Side-chain substitutions in a nanobody against the copper chaperone PCu(A)C

The target was PCu(A)C, a copper chaperone from Pseudomonadota, and the sequence used may represent a single domain of the protein.

Target sequence: MIRALARPALLGAALLATGLAGCGEAPVLRVDHAYVRLSAVKGNPSAAYFTVHGGPAATRLLSVTSPFVVKSELHASMQHNGAAMMMPERAIDVPAKAELTFAPGGRHAMFYDVNESVKPGGRIPLVFTFADNSRIEVTAPVIAAGDSAPKE

The site combined a stretch of β-strand surface with neighbouring loops. The binder was a nanobody (VHH) of 123 residues.

Starting binder sequence: QVQLVESGGGLVQAGGSLRLSCTASGRTSSLYAVAWFRQAPGKERDRVSAIYLKVGLTWYHDSVKGRFTISRDNAKNTVYLQMNSLKPEDTAVYYCAALKRLRGFGVESYDYWGQGTQVTVSS

All structures and binding outcomes described here were computed, not measured. Residues were numbered sequentially along each chain, without an antibody numbering scheme.

In the starting model, binder residues Y32 (CDR1), V55 (CDR2) and L102 (CDR3) lay against the target's strands, between them touching P125, V127, E137 and T139. The binder's Y52, L57 and W59 (CDR2) and F105 (CDR3) gathered around the target loop carrying P67 and F68. Each candidate was built from the best design so far, called the reference, and compared with it. The starting design was the first reference.

1. The first candidate carried Y52F in CDR2, where the tyrosine had packed against the target's P67 and F68. It was predicted to bind about as avidly as the reference. Phenylalanine kept the same contacts, which suggested that the ring did the packing and the hydroxyl added little. The substitution was not carried forward.

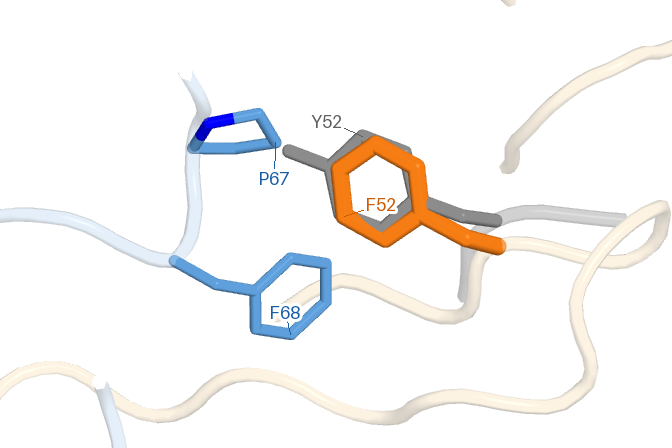
Y52F beside target P67 and F68, with the old side chain in gray, the new one in orange and target residues in blue. Throughout, dashed lines are the polar contacts of just the one model drawn; only those that persist from model to model count as bonds in the text.

2. L57F replaced a CDR2 leucine that rested on the target's F68. The variant's predicted affinity decreased sharply, and the reference was kept. No reliable bound arrangement emerged, so its contacts could not be read. A rigid phenyl ring may have been too bulky for the space that leucine occupied beside F68.

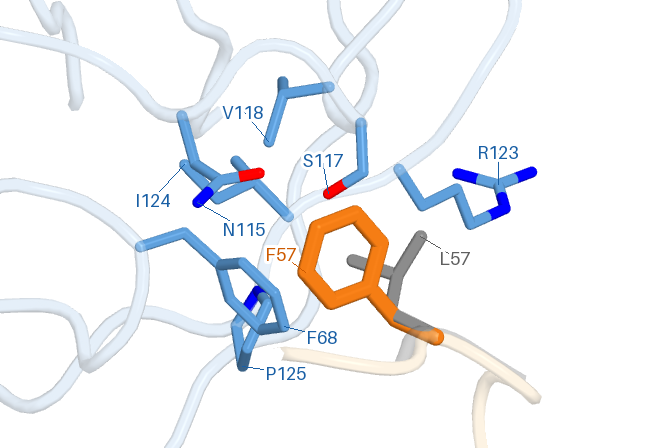
L57F laid onto the reference pose, among target residues including F68, S117 and V118.

3. L102W was made in CDR3, where the leucine lay across the target's strand residues V127 and E137. The substitution undermined the modelled interaction and was dropped. The variant's placement on the target was uncertain. The much larger indole plausibly fitted this flat strand surface less well than leucine had.

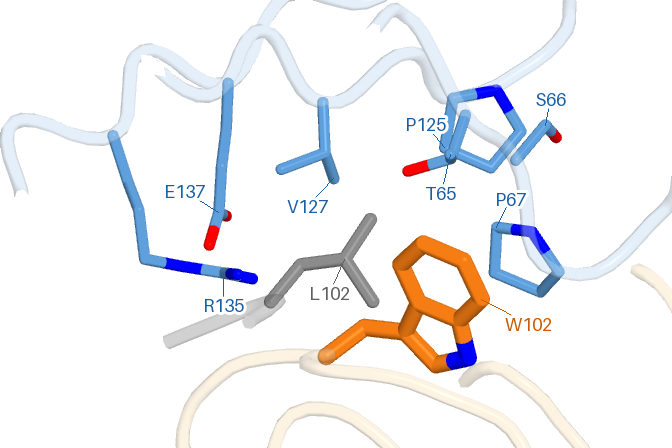
L102W with nearby target residues, including P125, V127, R135 and E137.

4. W59Y exchanged one aromatic residue for another at a CDR2 position that touched the target's F68. The variant showed essentially unchanged predicted binding. Tyrosine still packed on F68, and the binder's R47 gained a hydrogen bond to the backbone of target P67, with no evident net benefit. The full indole therefore seemed unnecessary, although the reference retained W59.

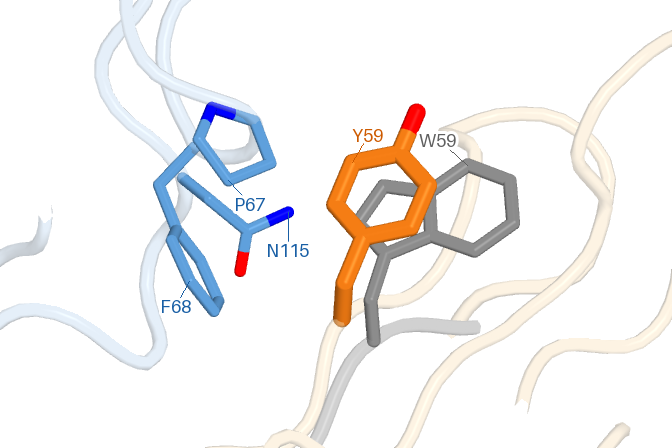
W59Y near target P67, F68 and N115.

5. F105Y added a hydroxyl to the CDR3 ring that lay against the target's S66 and P67. The binder's predicted hold on the target loosened, and F105 stayed. The model gave no dependable placement for this candidate. One possible explanation was that the hydroxyl needed room, or a hydrogen-bonding partner, that this edge of the site did not offer.

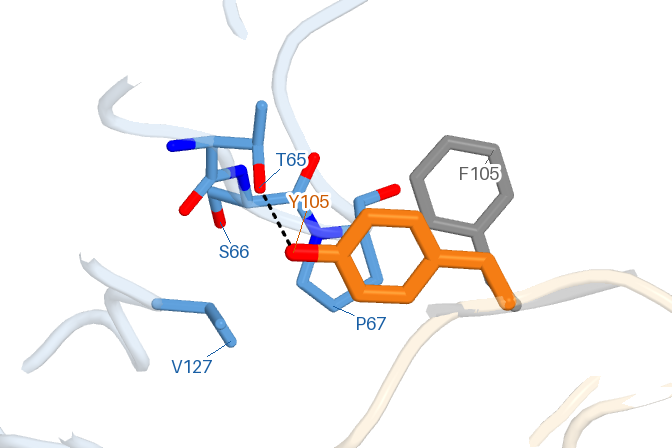
F105Y near target T65, S66, P67 and V127.

6. V55R put a long, positively charged side chain in place of the CDR2 valine that packed on the target's P125 and T139. Once it was introduced, the nanobody became a far weaker binder in the prediction, and the substitution was discarded. The complex could not be modelled with confidence. Arginine probably overfilled a spot suited to a compact side chain, and its charge may also have been unwelcome near the target's R123.

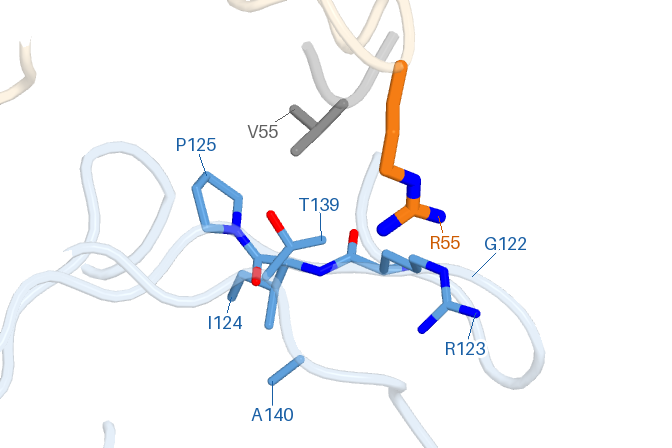
V55R superimposed on the reference pose, with target residues including R123, I124, P125 and T139.

7. L102E introduced a carboxylate where the CDR3 leucine had covered the target's V127 and E137. This candidate was expected to bind far less avidly than the reference and was not kept. It settled into no trustworthy pose. Glutamate would have removed hydrophobic cover from V127 while placing a negative charge beside E137, and either effect could have contributed.

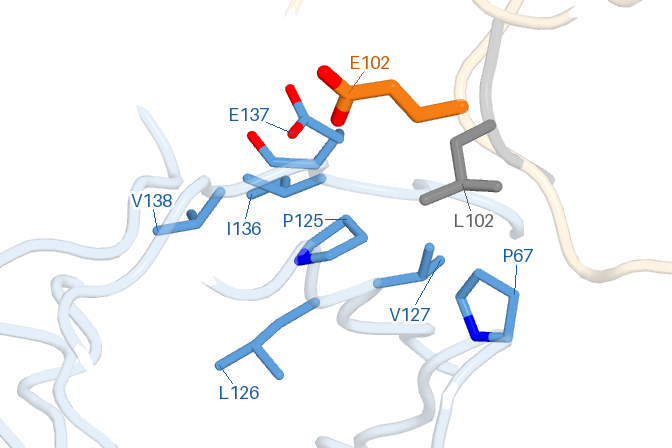
L102E laid onto the reference pose, facing target residues including P125, V127 and E137.

8. Y32W changed the CDR1 tyrosine that both packed against and hydrogen-bonded to the target's E137. Predicted affinity increased greatly, and this candidate became the reference. Tryptophan kept both kinds of contact with E137 and extended its packing to P125 and T139. Elsewhere, the binder's V55 reached target R123 and I124, and the binder's R101 formed a salt bridge with E137, while F105 lost contact with target S66. The indole likely suited this position because it covered more of the strand surface while still offering a hydrogen-bond donor. The accompanying changes suggested that the binder had also settled slightly differently on the strands.

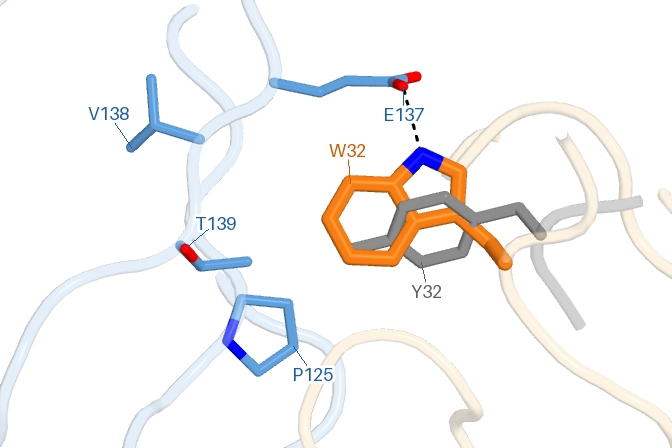
Y32W against target P125, E137, V138 and T139.

9. The next candidate combined L57I/L102E. In the reference, L57 packed on the target's F68 and V118, while L102 packed on V127 and E137 and made backbone hydrogen bonds with R135 and E137. The pair severely undermined the computed interaction, and neither substitution was retained. No convincing complex was obtained. L102E alone had been very damaging in candidate 7 and could have accounted for this result, so the effect of isoleucine at position 57 remained unknown.

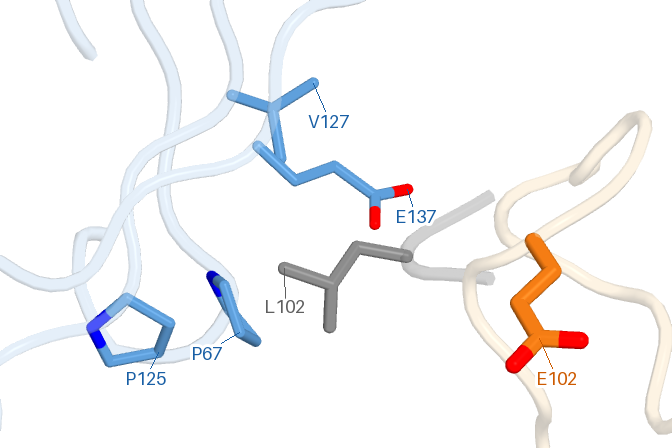
The L102E substitution of L57I/L102E, laid onto the reference pose near target P67, P125, V127 and E137.

10. Y52L/V55L altered two CDR2 positions. Y52 had rested on the target's P67 and F68, and V55 on R123, I124, P125 and T139. The variant showed much poorer predicted binding, leaving the reference in place. Its docking was too uncertain to interpret. Position 52 may have needed its flat ring, or leucine may have been too long for position 55, as arginine appeared to be. Neither substitution was tested alone, so the loss could not be assigned to one of them.

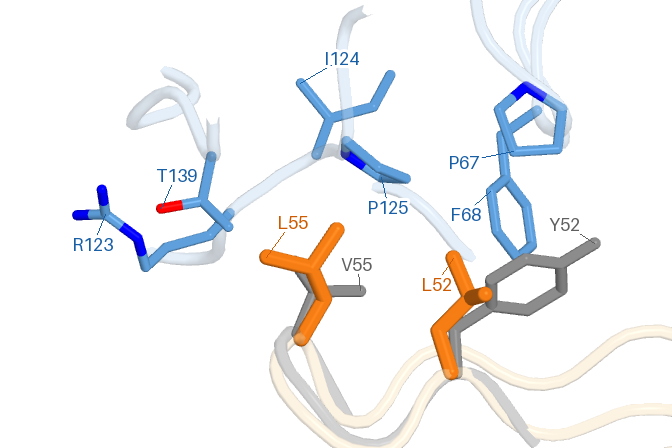
Y52L/V55L superimposed on the reference pose, with target P67, F68, R123, I124, P125 and T139.

11. Y52F was tested again, now alongside W32, with the tyrosine still lying on the target's P67 and F68. The predicted hold on the target was about the same. Phenylalanine preserved that packing, and the binder's F105 regained contact with target S66. As in candidate 1, the hydroxyl appeared dispensable, but removing it brought no clear gain and the reference stood.

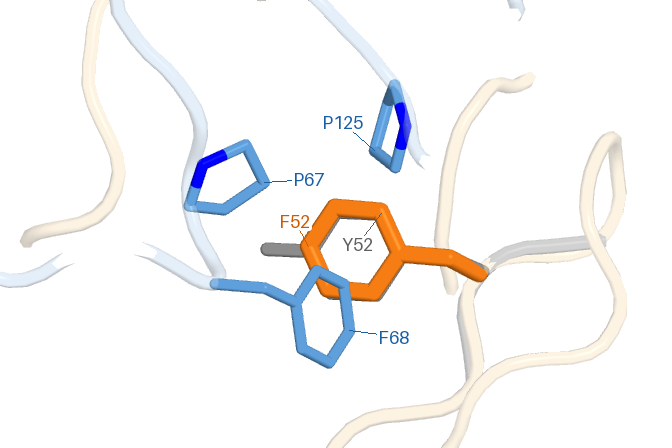
Y52F near target P67, F68 and P125.

12. W59L replaced the CDR2 tryptophan on the target's F68 with a smaller, aliphatic residue. The nanobody became a tighter binder in the prediction, and this candidate took over as the reference. Leucine packed on F68 just as tryptophan had, so the contacts did not explain the gain. Together with W59Y, the result suggested that this position needed some nonpolar contact with F68 but no large ring.

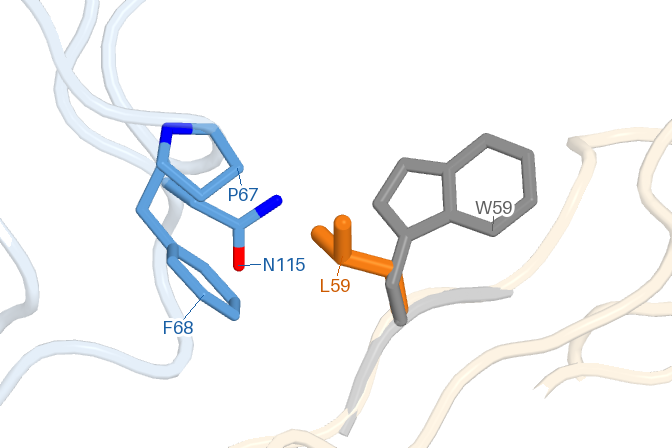
W59L near target P67, F68 and N115.

13. T58H changed a CDR2 threonine that only grazed the target's F68, N115 and S117. The candidate was expected to bind about as avidly as the reference and was not adopted. Histidine stayed at the fringe, brushing F68 and S117. The side chain at this position probably engaged the target too little for the exchange to matter.

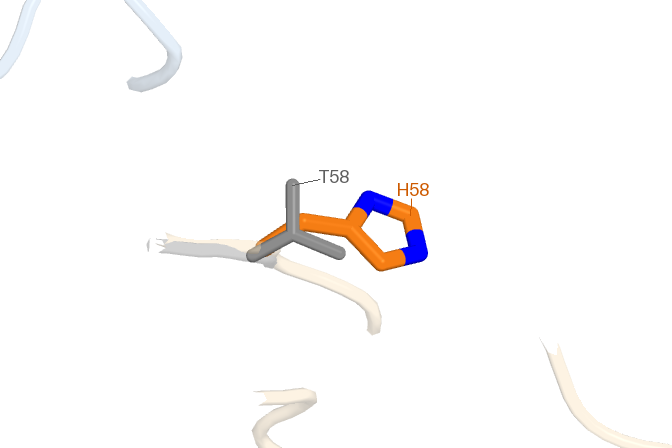
T58H, with no target residue close enough to be drawn.

14. L102V shortened the CDR3 leucine that packed on the target's V127 and E137 and made backbone hydrogen bonds with R135 and E137. Predicted affinity fell steeply, so L102 was kept. The variant had no well-defined binding mode. Valine, shorter and branched next to the backbone, may have failed to reach V127 or disturbed the local main chain. Since tryptophan and glutamate had also fared badly, the position seemed to require leucine's size and shape as well as its hydrophobicity.

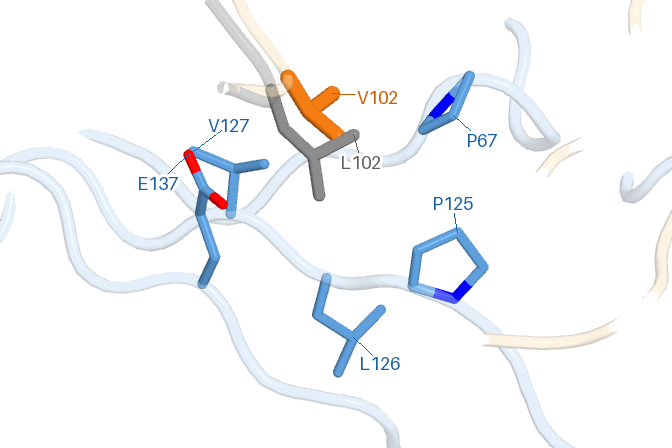
L102V near target P67, P125, L126, V127 and E137.

15. Y52F/F105A paired a CDR2 and a CDR3 substitution around the same target loop, where Y52 had packed on P67 and F68, and F105 on P67. The pair reinforced the modelled interaction, and both substitutions were carried forward. F52 kept the packing on P67 and F68, whereas A105 made no lasting contact with the target. Y52F alone had twice been neutral, which pointed toward F105A or the combination, but F105A was never tested by itself. Relief of crowding near P67 would have fitted both this result and the loss with F105Y, although the contacts alone did not explain the improvement.

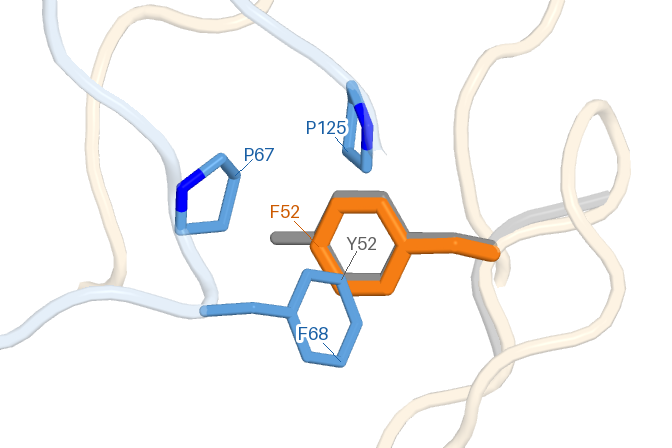
The Y52F substitution of Y52F/F105A, near target P67, F68 and P125.

The best design overall was candidate 15, which carried Y32W/Y52F/W59L/F105A relative to the start. It was predicted to bind far better than the starting nanobody, and its interface was modelled with confidence.

Final binder sequence: QVQLVESGGGLVQAGGSLRLSCTASGRTSSLWAVAWFRQAPGKERDRVSAIFLKVGLTLYHDSVKGRFTISRDNAKNTVYLQMNSLKPEDTAVYYCAALKRLRGAGVESYDYWGQGTQVTVSS

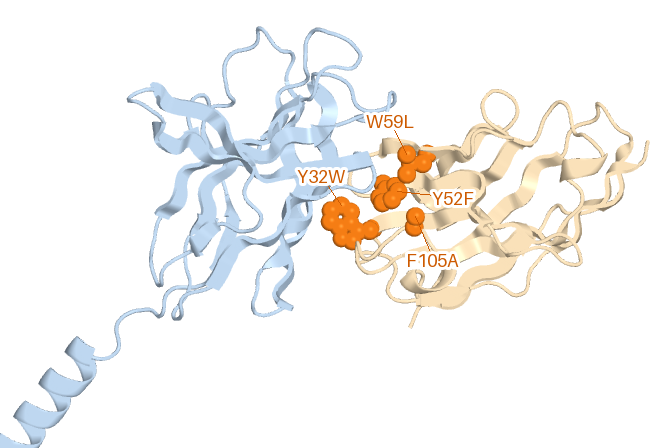
The whole final complex, with the target in pale blue, the binder in pale orange and the side chains that differ from the start as orange spheres.

The predictions favored a binder that covered both the target's strands and its P67–F68 loop with closely fitted, mostly nonpolar side chains. On the strands, they favored a broad ring with a hydrogen-bond donor at binder position 32, where tryptophan spanned P125, E137 and T139 and gave the largest predicted gain. They also favored a compact valine at 55, against R123, I124, P125 and T139, and leucine at 102, over V127 and E137 with backbone hydrogen bonds to R135 and E137.

Around the loop, the models favored an aromatic ring at binder position 52 against P67 and F68, with or without a hydroxyl. Leucine suited both 57, which touched F68, S117 and V118 in the final model, and 59, which touched F68 and N115. Position 58 accepted histidine without benefit, and position 105 needed no ring, at least alongside F52. The predictions argued against phenylalanine at 57, arginine at 55, leucines at 52 and 55 together, tyrosine at 105, and a larger, shorter or acidic replacement for leucine at 102.